Target, large ribosomal subunit protein bL21 (rplU) from Prochlorococcus marinus: MAEKPAAKPKAAAAKAEAKDQSDSYAIVEASGQQFWLQPNRYYDLDRLQAAVDDTVTLENVLLIKDGKNDTTVGQPYVKGASVELKVMDHRRGPKIIVYKMRPKKKTRRKNGHRQELTRVMVQSISIDGKALS

Starting antibody Fv: VH: QVQLQESGPGLVKPSQTLSLTCTVSGYSITSGYYWHWIRQHPGKGLEWIGSIWHSGMADYNPSLKSLVTISADTSKNQFSLKLSSVTAADTAVYYCARSEWELLGYFDYWGQGTTVTVSS VL: DIQMTQSPSSVSASVGDRVTITCKASQGISSYVAWYQQKPGKAPEPLIYAASSLQSGVPSRFSGSGSGTDFTLTISSLQPEDFATYYCQQYNSIPLTFGQGTKLEIK

Co-folded model of the target and the binder:
């Protein structure tokens, strides 16, 4: 029950000057949220079941931008699109602290709620098995 | 209070393996931080070599990936760099550094650096 | 790889001057930019993270701004201890990359 809003939005808009062909990204839907994923960048997702060093594939891809300024928009998902992630770390997020601490309760309560997170590295963004460059 | 200290040989012959160790004081390397190696070439500036995570996973600069290994020894509270097949181009000051979890890739503490010369 | 291009490569200035150093990323990096100060024979020291947030203990005459691709470091009134080399660095993506440095010299 880690009901936590996505407080840390990734870059809302990387405004490129239209010249770098490495400017690829995908917008994916996961856990009721949208993520703007770029290759070679870390992201924190809700805890995944996968083990560290595993590869996880996301297929609910709403939009892909090729670094050549081609954009493919899904209806709702881009067919054959996927984003490959590598699981780097599993961590609990910052403790959510009630503004006034419960006074000196020794039982179990040393615990505010912490979101369980998995940090992933985006390895590739692909359409029909072909990675974007 | 954090202290990072690099150690290793200052002179290495070409084609050998450079080995460096960073000793961390003040807390466990398995706490909530990430550990990095960065080098500074004479006149060429700073280059990130790679990072190691408390999980044991490492990321490397692709330009060095086939030559570099970063590892950790939690019992000694150290992490290490090995760079194989060195050449004169690997002559640099080598730094260890850390990042907080929230600011991964920002280096908020650096060691003092150790100079490594690759020479016959 | 994201290239970080600093300018100028060097600047001569007097104590009390306002100095501005710029850094341009080869692609959008949001605000994932840090600035470091390095004095001869010493390790780099952090000044600014997240483009504009001042590292603890850094004097308020240092400030940073920018988002996207264009970033600046400003020293509002130069002090004798500020003569050093300054580096920008992106931490948006791996490989983590630094600018070539800007040497700030006494005039």
């Amino acid at each position: 029950m880690a009901e936590k809003p996505a407080a840390k939005p990734k870059a809302a808009a990387a405004k490129a000057e239209a010249k770098d062909q490495s400017d690829s990204y995908a917008i994916v839907e996961a856990s009721g949220q949208q993520f703007w994923l770029q290759p070679n960048r870390y992201y924190d997702l809700d805890r995944l079941q996968a083990a560290v060093d595993d590869t996880v594939t996301l297929e609910n891809v709403l939009l892909i931008k090729d670094g050549k300024n081609d954009t493919t928009v899904g209806q709702p998902y881009v067919k054959g699109a996927s984003v490959e992630l590598k699981v780097m770390d599993h961590r609990r997020g910052p403790k959510i602290i009630v503004y006034k601490m419960r006074p000196k309760k020794k039982t179990r309560r040393k615990n505010g709620h912490r979101q369980e997170l998995t940090r992933v590295m985006v390895q590739s963004i692909s359409i029909d098995g072909k990675a974007l460059s | 209070q954090v202290q990072l200290q690099e150690s290793g040989p200052g002179l290495v012959k070409p084609s050998q393996t450079l080995s460096l160790t960073c000793t961390v004081s003040g807390y466990s390397i398995t706490s909530g931080y990430y550990w990095h190696w960065i080098r500074q070439h004479p006149g060429k500036g700073l280059e990130w070599i790679g990072s190691i995570w408390h999980s044991g996973m490492a990321d490397y600069n692709p330009s060095l990936k086939s030559l570099v290994t970063i590892s950790a020894d939690t019992s000694k509270n150290q992490f290490s760099l090995k760079l194989s097949s060195v050449t004169a181009a690997d002559t640099a000051v080598y730094y260890c550094a850390r990042s907080e979890w929230e600011l991964l890739g920002y280096f908020d503490y650096w060691g003092q650096g150790t100079t490594v010369t690759v020479s016959s | 790889d994201i290239q970080m291009t600093q300018s100028p490569s060097s600047v001569s200035a007097s104590v009390g001057d306002r100095v501005t150093i710029t850094c341009k990323a080869s692609q959008g990096i949001s605000s994932y930019v840090a600035w470091y100060q390095q004095k001869p024979g010493k390790a780099p020291e952090p000044l600014i993270y997240a483009a504009s947030s001042l590292q603890s203990g850094v004097p308020s005459r240092f400030s940073g701004s920018g988002s996207g691709t264009d970033f600046t470091l400003t020293i509002s009134s130069l002090q004798p201890e500020d003569f050093a080399t300054y580096y920008c660095q992106q931490y948006n993506s791996i490989p983590l990359t630094f600018g070539q440095g800007t040497k700030l010299e006494i005039k």

Binder residues carry H: or L: for the heavy or light chain, target residues have no prefix, and numbering is sequential along each chain. All structures and binding outcomes here were computed, and experiments might show something different.

The site lay mostly on the target's strands. CDR-H2 covered V52, D53, K86, M88 and D89, while H:Y34 in CDR-H1 hydrogen-bonded to D89. From CDR-H3, H:W101 lay against D44, R91, L117 and R119, and H:L104 against Y42. The light chain held N40 and R41 and reached S22 in a loop.

Step 1, H:S55L, was predicted to weaken binding greatly. This CDR-H2 serine had sat against V52 and hydrogen-bonded to the backbone of M88. With leucine, the antibody could not be placed reliably. Leucine has no hydroxyl to make that bond and may be too large to sit so near the target's main chain. The starting design was kept.

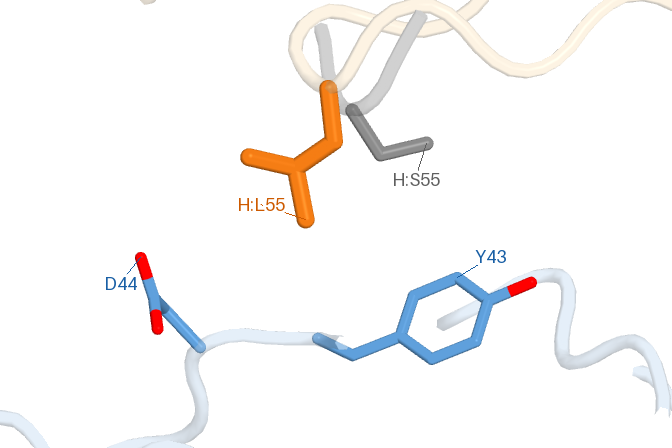
H:S55L with target Y43 and D44, the old binder overlaid on the new pose; old side chain gray, new one orange, target residues blue. Throughout, dashed lines are the polar contacts of just the one model drawn; the discussion ignores those that don't recur across predictions.

With H:W53Y in step 2, predicted binding was improved. The CDR-H2 tryptophan had spanned Y42, M88, D89 and R119, whereas tyrosine rested on M88 alone. The pose shifted, and H:M57 lost contact with V52. A smaller aromatic ring may have let the loop settle more comfortably, though the contacts alone did not explain the gain. This became the best design so far.

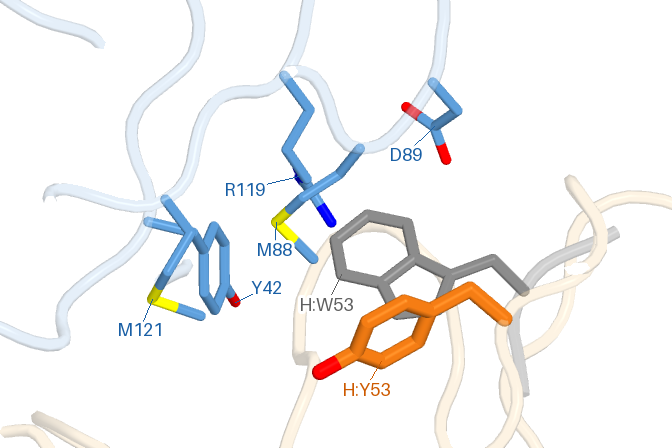
H:W53Y with target Y42, M88, D89, R119 and M121.

Step 3 made H:Y53D, which was expected to be a much weaker binder. Tyrosine had covered M88, but the aspartate variant had no dependable pose. Aspartate offers a methionine little nonpolar surface and would bring negative charge near D89, either of which could account for the loss. Tyrosine stayed.

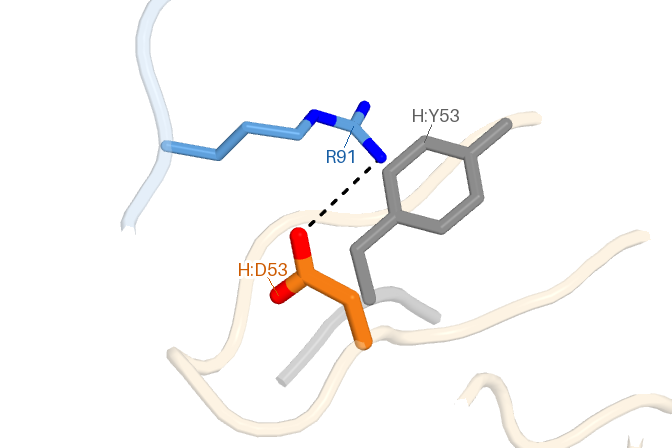
H:Y53D with target R91, the old binder overlaid on the new pose.

Step 4 combined H:L104V/L:I94M, and predicted binding was reduced. Valine still touched Y42, as leucine had. In CDR-L3, methionine kept the backbone hydrogen bond to N40 and the contact with M121, but leaned on Y42 in place of N40. As the pose shifted, H:Y53 gained a hydrogen bond to D89 and H:D59 one to Y42, H:M57 replaced H:S55 against V52, and H:W101 left D44. The added hydrogen bonds evidently did not offset the cost, which could not be assigned to either mutation. Both were dropped.

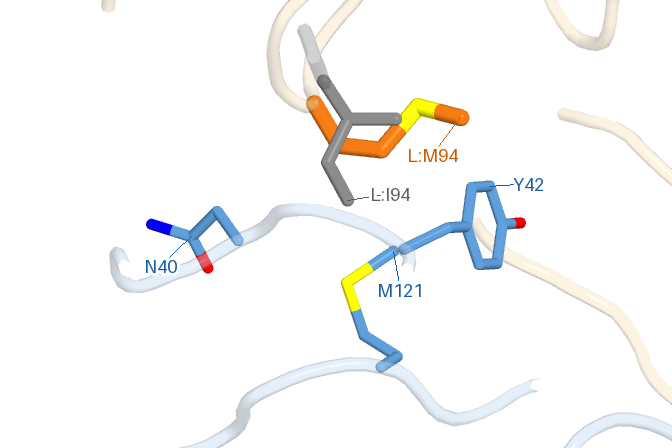
L:I94M with target N40, Y42 and M121.

After L:Q27Y in step 5, predicted binding was essentially unchanged. The CDR-L1 glutamine had touched S22 and hydrogen-bonded to its backbone. Tyrosine also touched and hydrogen-bonded to S22, and a shift in pose let L:D1 pair its backbone with that of K19. The ring seemed to offer this target loop little that glutamine did not, and it was not retained.

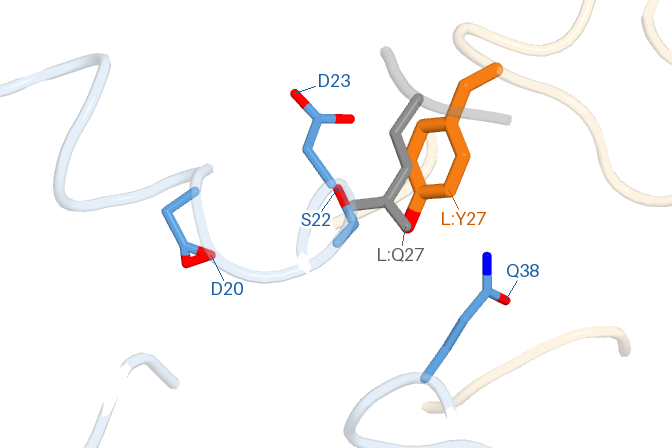
L:Q27Y with target D20, S22, D23 and Q38.

In step 6, H:S55N sharply reduced predicted binding. Serine's contact with V52 and its bond to the M88 backbone gave way to an uncertain pose. Asparagine can form hydrogen bonds, yet it fared as leucine had, suggesting that polarity was not enough and that serine's small size mattered. Serine remained.

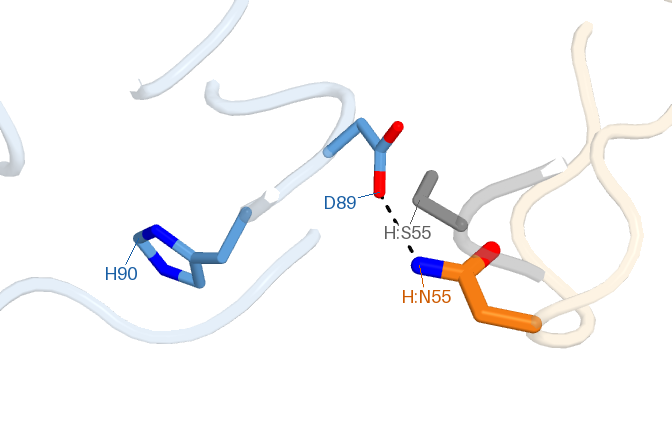
H:S55N with target D89 and H90, the old binder overlaid on the new pose.

Step 7, H:Y34D, was expected to give a far weaker binder. Tyrosine had hydrogen-bonded to both D89 and R119. Aspartate instead formed a salt bridge with R91, with the antibody in a different pose. It was probably too short to reach the original pair, and its charge would be unwelcome beside D89. The mutation was discarded.

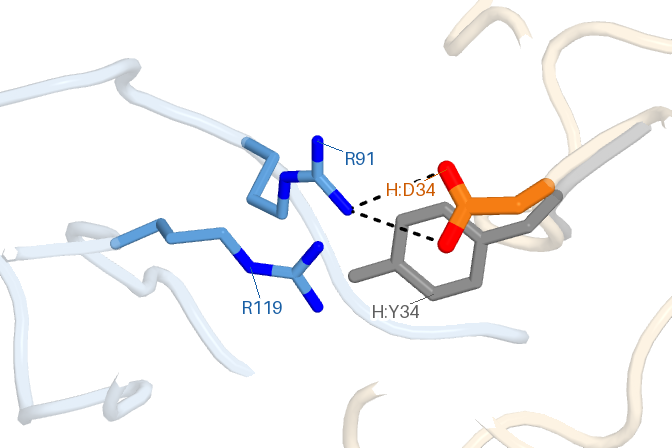
H:Y34D with target R91 and R119, the old binder overlaid on the new pose.

Step 8 paired H:A58T/L:I94F and was predicted to strengthen binding slightly. Neither alanine nor threonine at H:58 made a lasting target contact. Phenylalanine kept the backbone bond to N40 and the packing against M121, a suitable nonpolar partner for a ring, but lacked isoleucine's packing against N40. In the shifted pose, L:N92 gained a backbone hydrogen bond to R41, and H:M57 took over V52 from H:S55. The small gain could not be credited to one mutation, and both entered the best design so far.

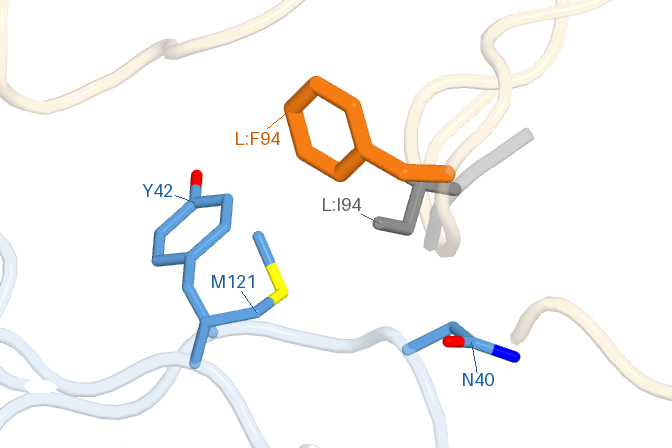
L:I94F with target N40, Y42 and M121.

H:M57A, in step 9, left predicted binding about the same. The CDR-H2 methionine had lain against V52 and K86, while alanine touched M88. The pose adjusted so that H:H54 packed against and hydrogen-bonded to D89, H:Y53 left that residue, and H:R39 came near the like charge of K8. The long side chain appeared dispensable, but alanine brought no advantage and was not carried forward.

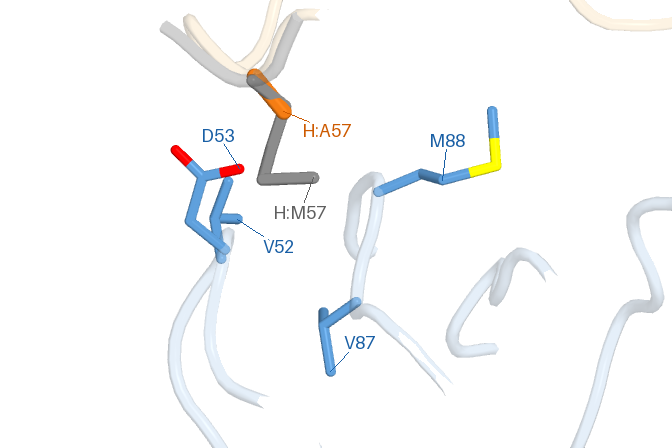
H:M57A with target V52, D53, V87 and M88, the old binder overlaid on the new pose.

Step 10 introduced H:Y34K, and predicted binding was greatly reduced. In the best design so far, the tyrosine only grazed M88, D89 and R119, yet lysine left the complex without a reliable arrangement. Since both charges had now done poorly here, a neutral ring with a hydroxyl seemed the better match for this mixed acidic and basic patch. Tyrosine was kept.

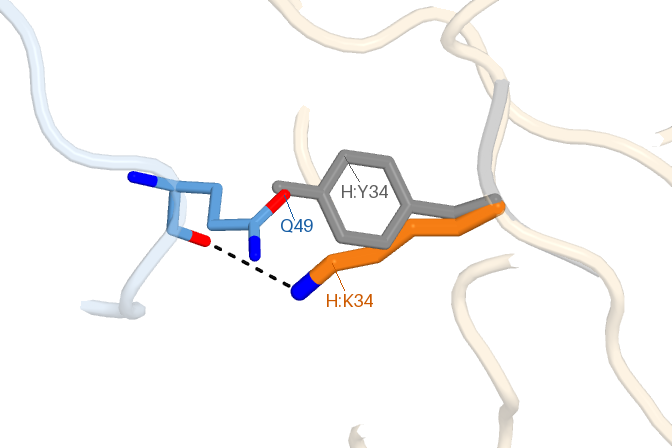
H:Y34K with target Q49, the old binder overlaid on the new pose.

Step 11, H:M57S, was expected to be a stronger binder. Serine exchanged methionine's packing against V52 and K86 for a hydrogen bond to D53. With the accompanying shift, H:S55 regained V52 and its bond to the M88 backbone, and the backbone of H:T58 bonded to K86. Because alanine had made little difference, the benefit probably came from the hydroxyl more than from shrinking the side chain. This became the best design so far.

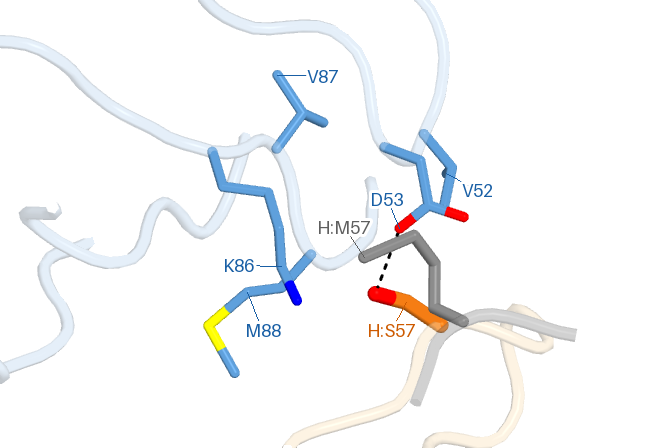
H:M57S with target V52, D53, K86, V87 and M88.

In step 12, H:L104E/L:Q27N was predicted to weaken binding severely. Leucine had rested on Y42, while glutamine had only brushed D20, S22 and D23. The variant could not be positioned with confidence. Putting a charge in place of a nonpolar contact was the likelier cause, especially as L:27 had tolerated tyrosine, but the mutations were not tested apart. Neither was kept.

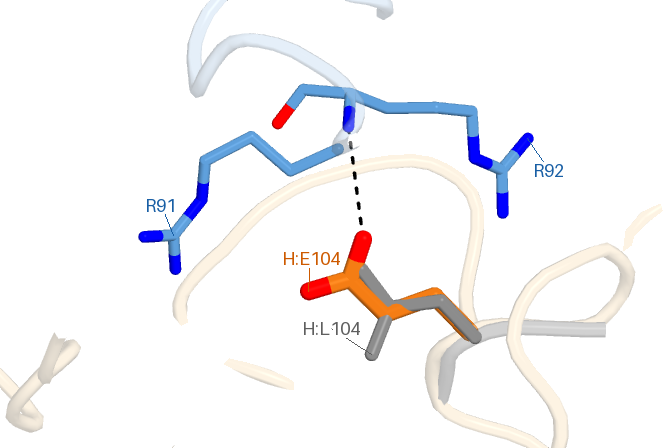
H:L104E with target R91 and R92, the old binder overlaid on the new pose.

Step 13 made H:E100N/L:N92W, with no appreciable change in predicted binding. Position H:100 had no stable target contact before or after. Tryptophan kept the packing and backbone bond to R41, lost asparagine's side-chain bond to it, and reached E17 and Q38, hydrogen-bonding to the latter. As the pose shifted, L:S30 replaced L:G28 in bonding to D20, L:Q27 settled against S22, and L:Y32 lost its hold on R41. New loop contacts may simply have balanced the losses at R41. The pair was not adopted.

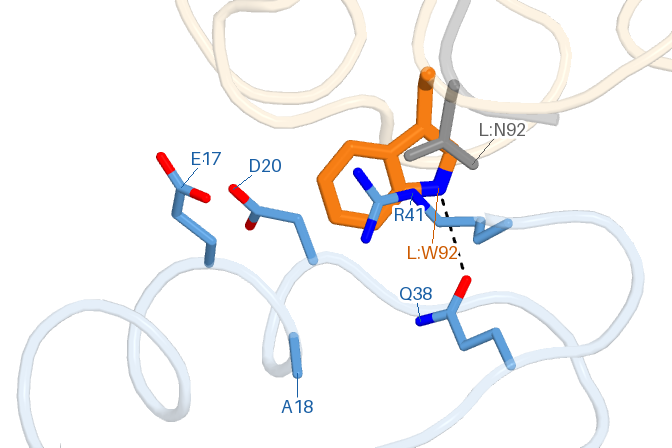
L:N92W with target E17, A18, D20, Q38 and R41.

With H:Y34N/H:E102Y in step 14, predicted binding was much reduced. H:Y34 had been hydrogen-bonded to D89 and R119, whereas H:E102 had made only glancing contact with Y42. No trustworthy pose emerged for the variant. Loss of H:Y34 would fit the earlier results there, although a cost from H:E102Y could not be excluded. Both were dropped.

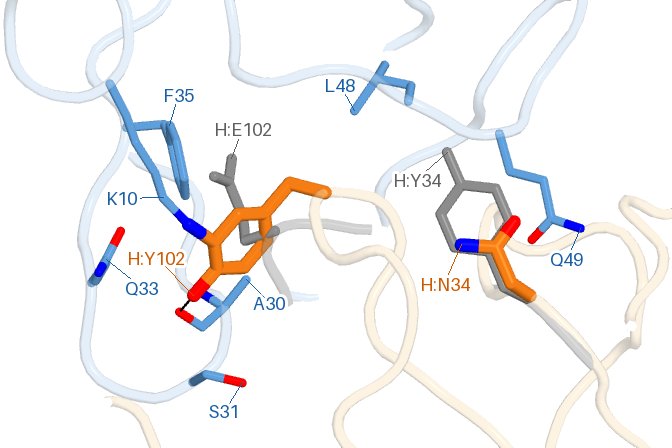
H:Y34N/H:E102Y with target K10, A30, S31, Q33, F35, L48 and Q49, the old binder overlaid on the new pose.

The best design overall carried H:W53Y/H:M57S/H:A58T/L:I94F. Its interface was modelled with confidence, and it was expected to be a much stronger binder than the starting design.

Final sequence: VH: QVQLQESGPGLVKPSQTLSLTCTVSGYSITSGYYWHWIRQHPGKGLEWIGSIYHSGSTDYNPSLKSLVTISADTSKNQFSLKLSSVTAADTAVYYCARSEWELLGYFDYWGQGTTVTVSS VL: DIQMTQSPSSVSASVGDRVTITCKASQGISSYVAWYQQKPGKAPEPLIYAASSLQSGVPSRFSGSGSGTDFTLTISSLQPEDFATYYCQQYNSFPLTFGQGTKLEIK

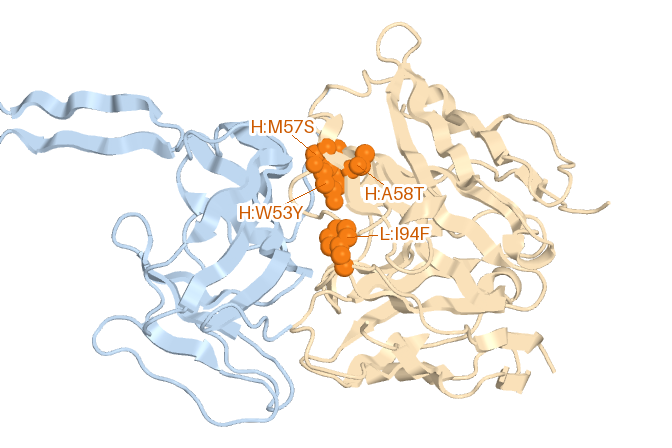
The final complex, with the target pale blue, the binder pale orange and side chains that differ from the start as orange spheres.

The predictions favored a heavy chain fitted around M88, D89 and R119. That meant tyrosine at H:34 to bridge D89 and R119, a small serine at H:55 for the M88 backbone, tyrosine over tryptophan at H:53 against M88, and serine at H:57 to reach D53. H:W101, never varied, covered D44, R91 and R119, and nonpolar H:L104 covered Y42. In the light chain, L:Y32 and L:N92 hydrogen-bonded to R41, while L:94 supplied a backbone bond to N40 and a hydrophobic side chain for M121, with phenylalanine slightly favored when paired with H:T58. Larger aromatics at L:27, or at L:92 alongside H:E100N, brought no clear gain. The predictions argued against either charge at H:34, aspartate at H:53 and larger residues at H:55 and, from paired mutations only, against shortening or charging H:L104.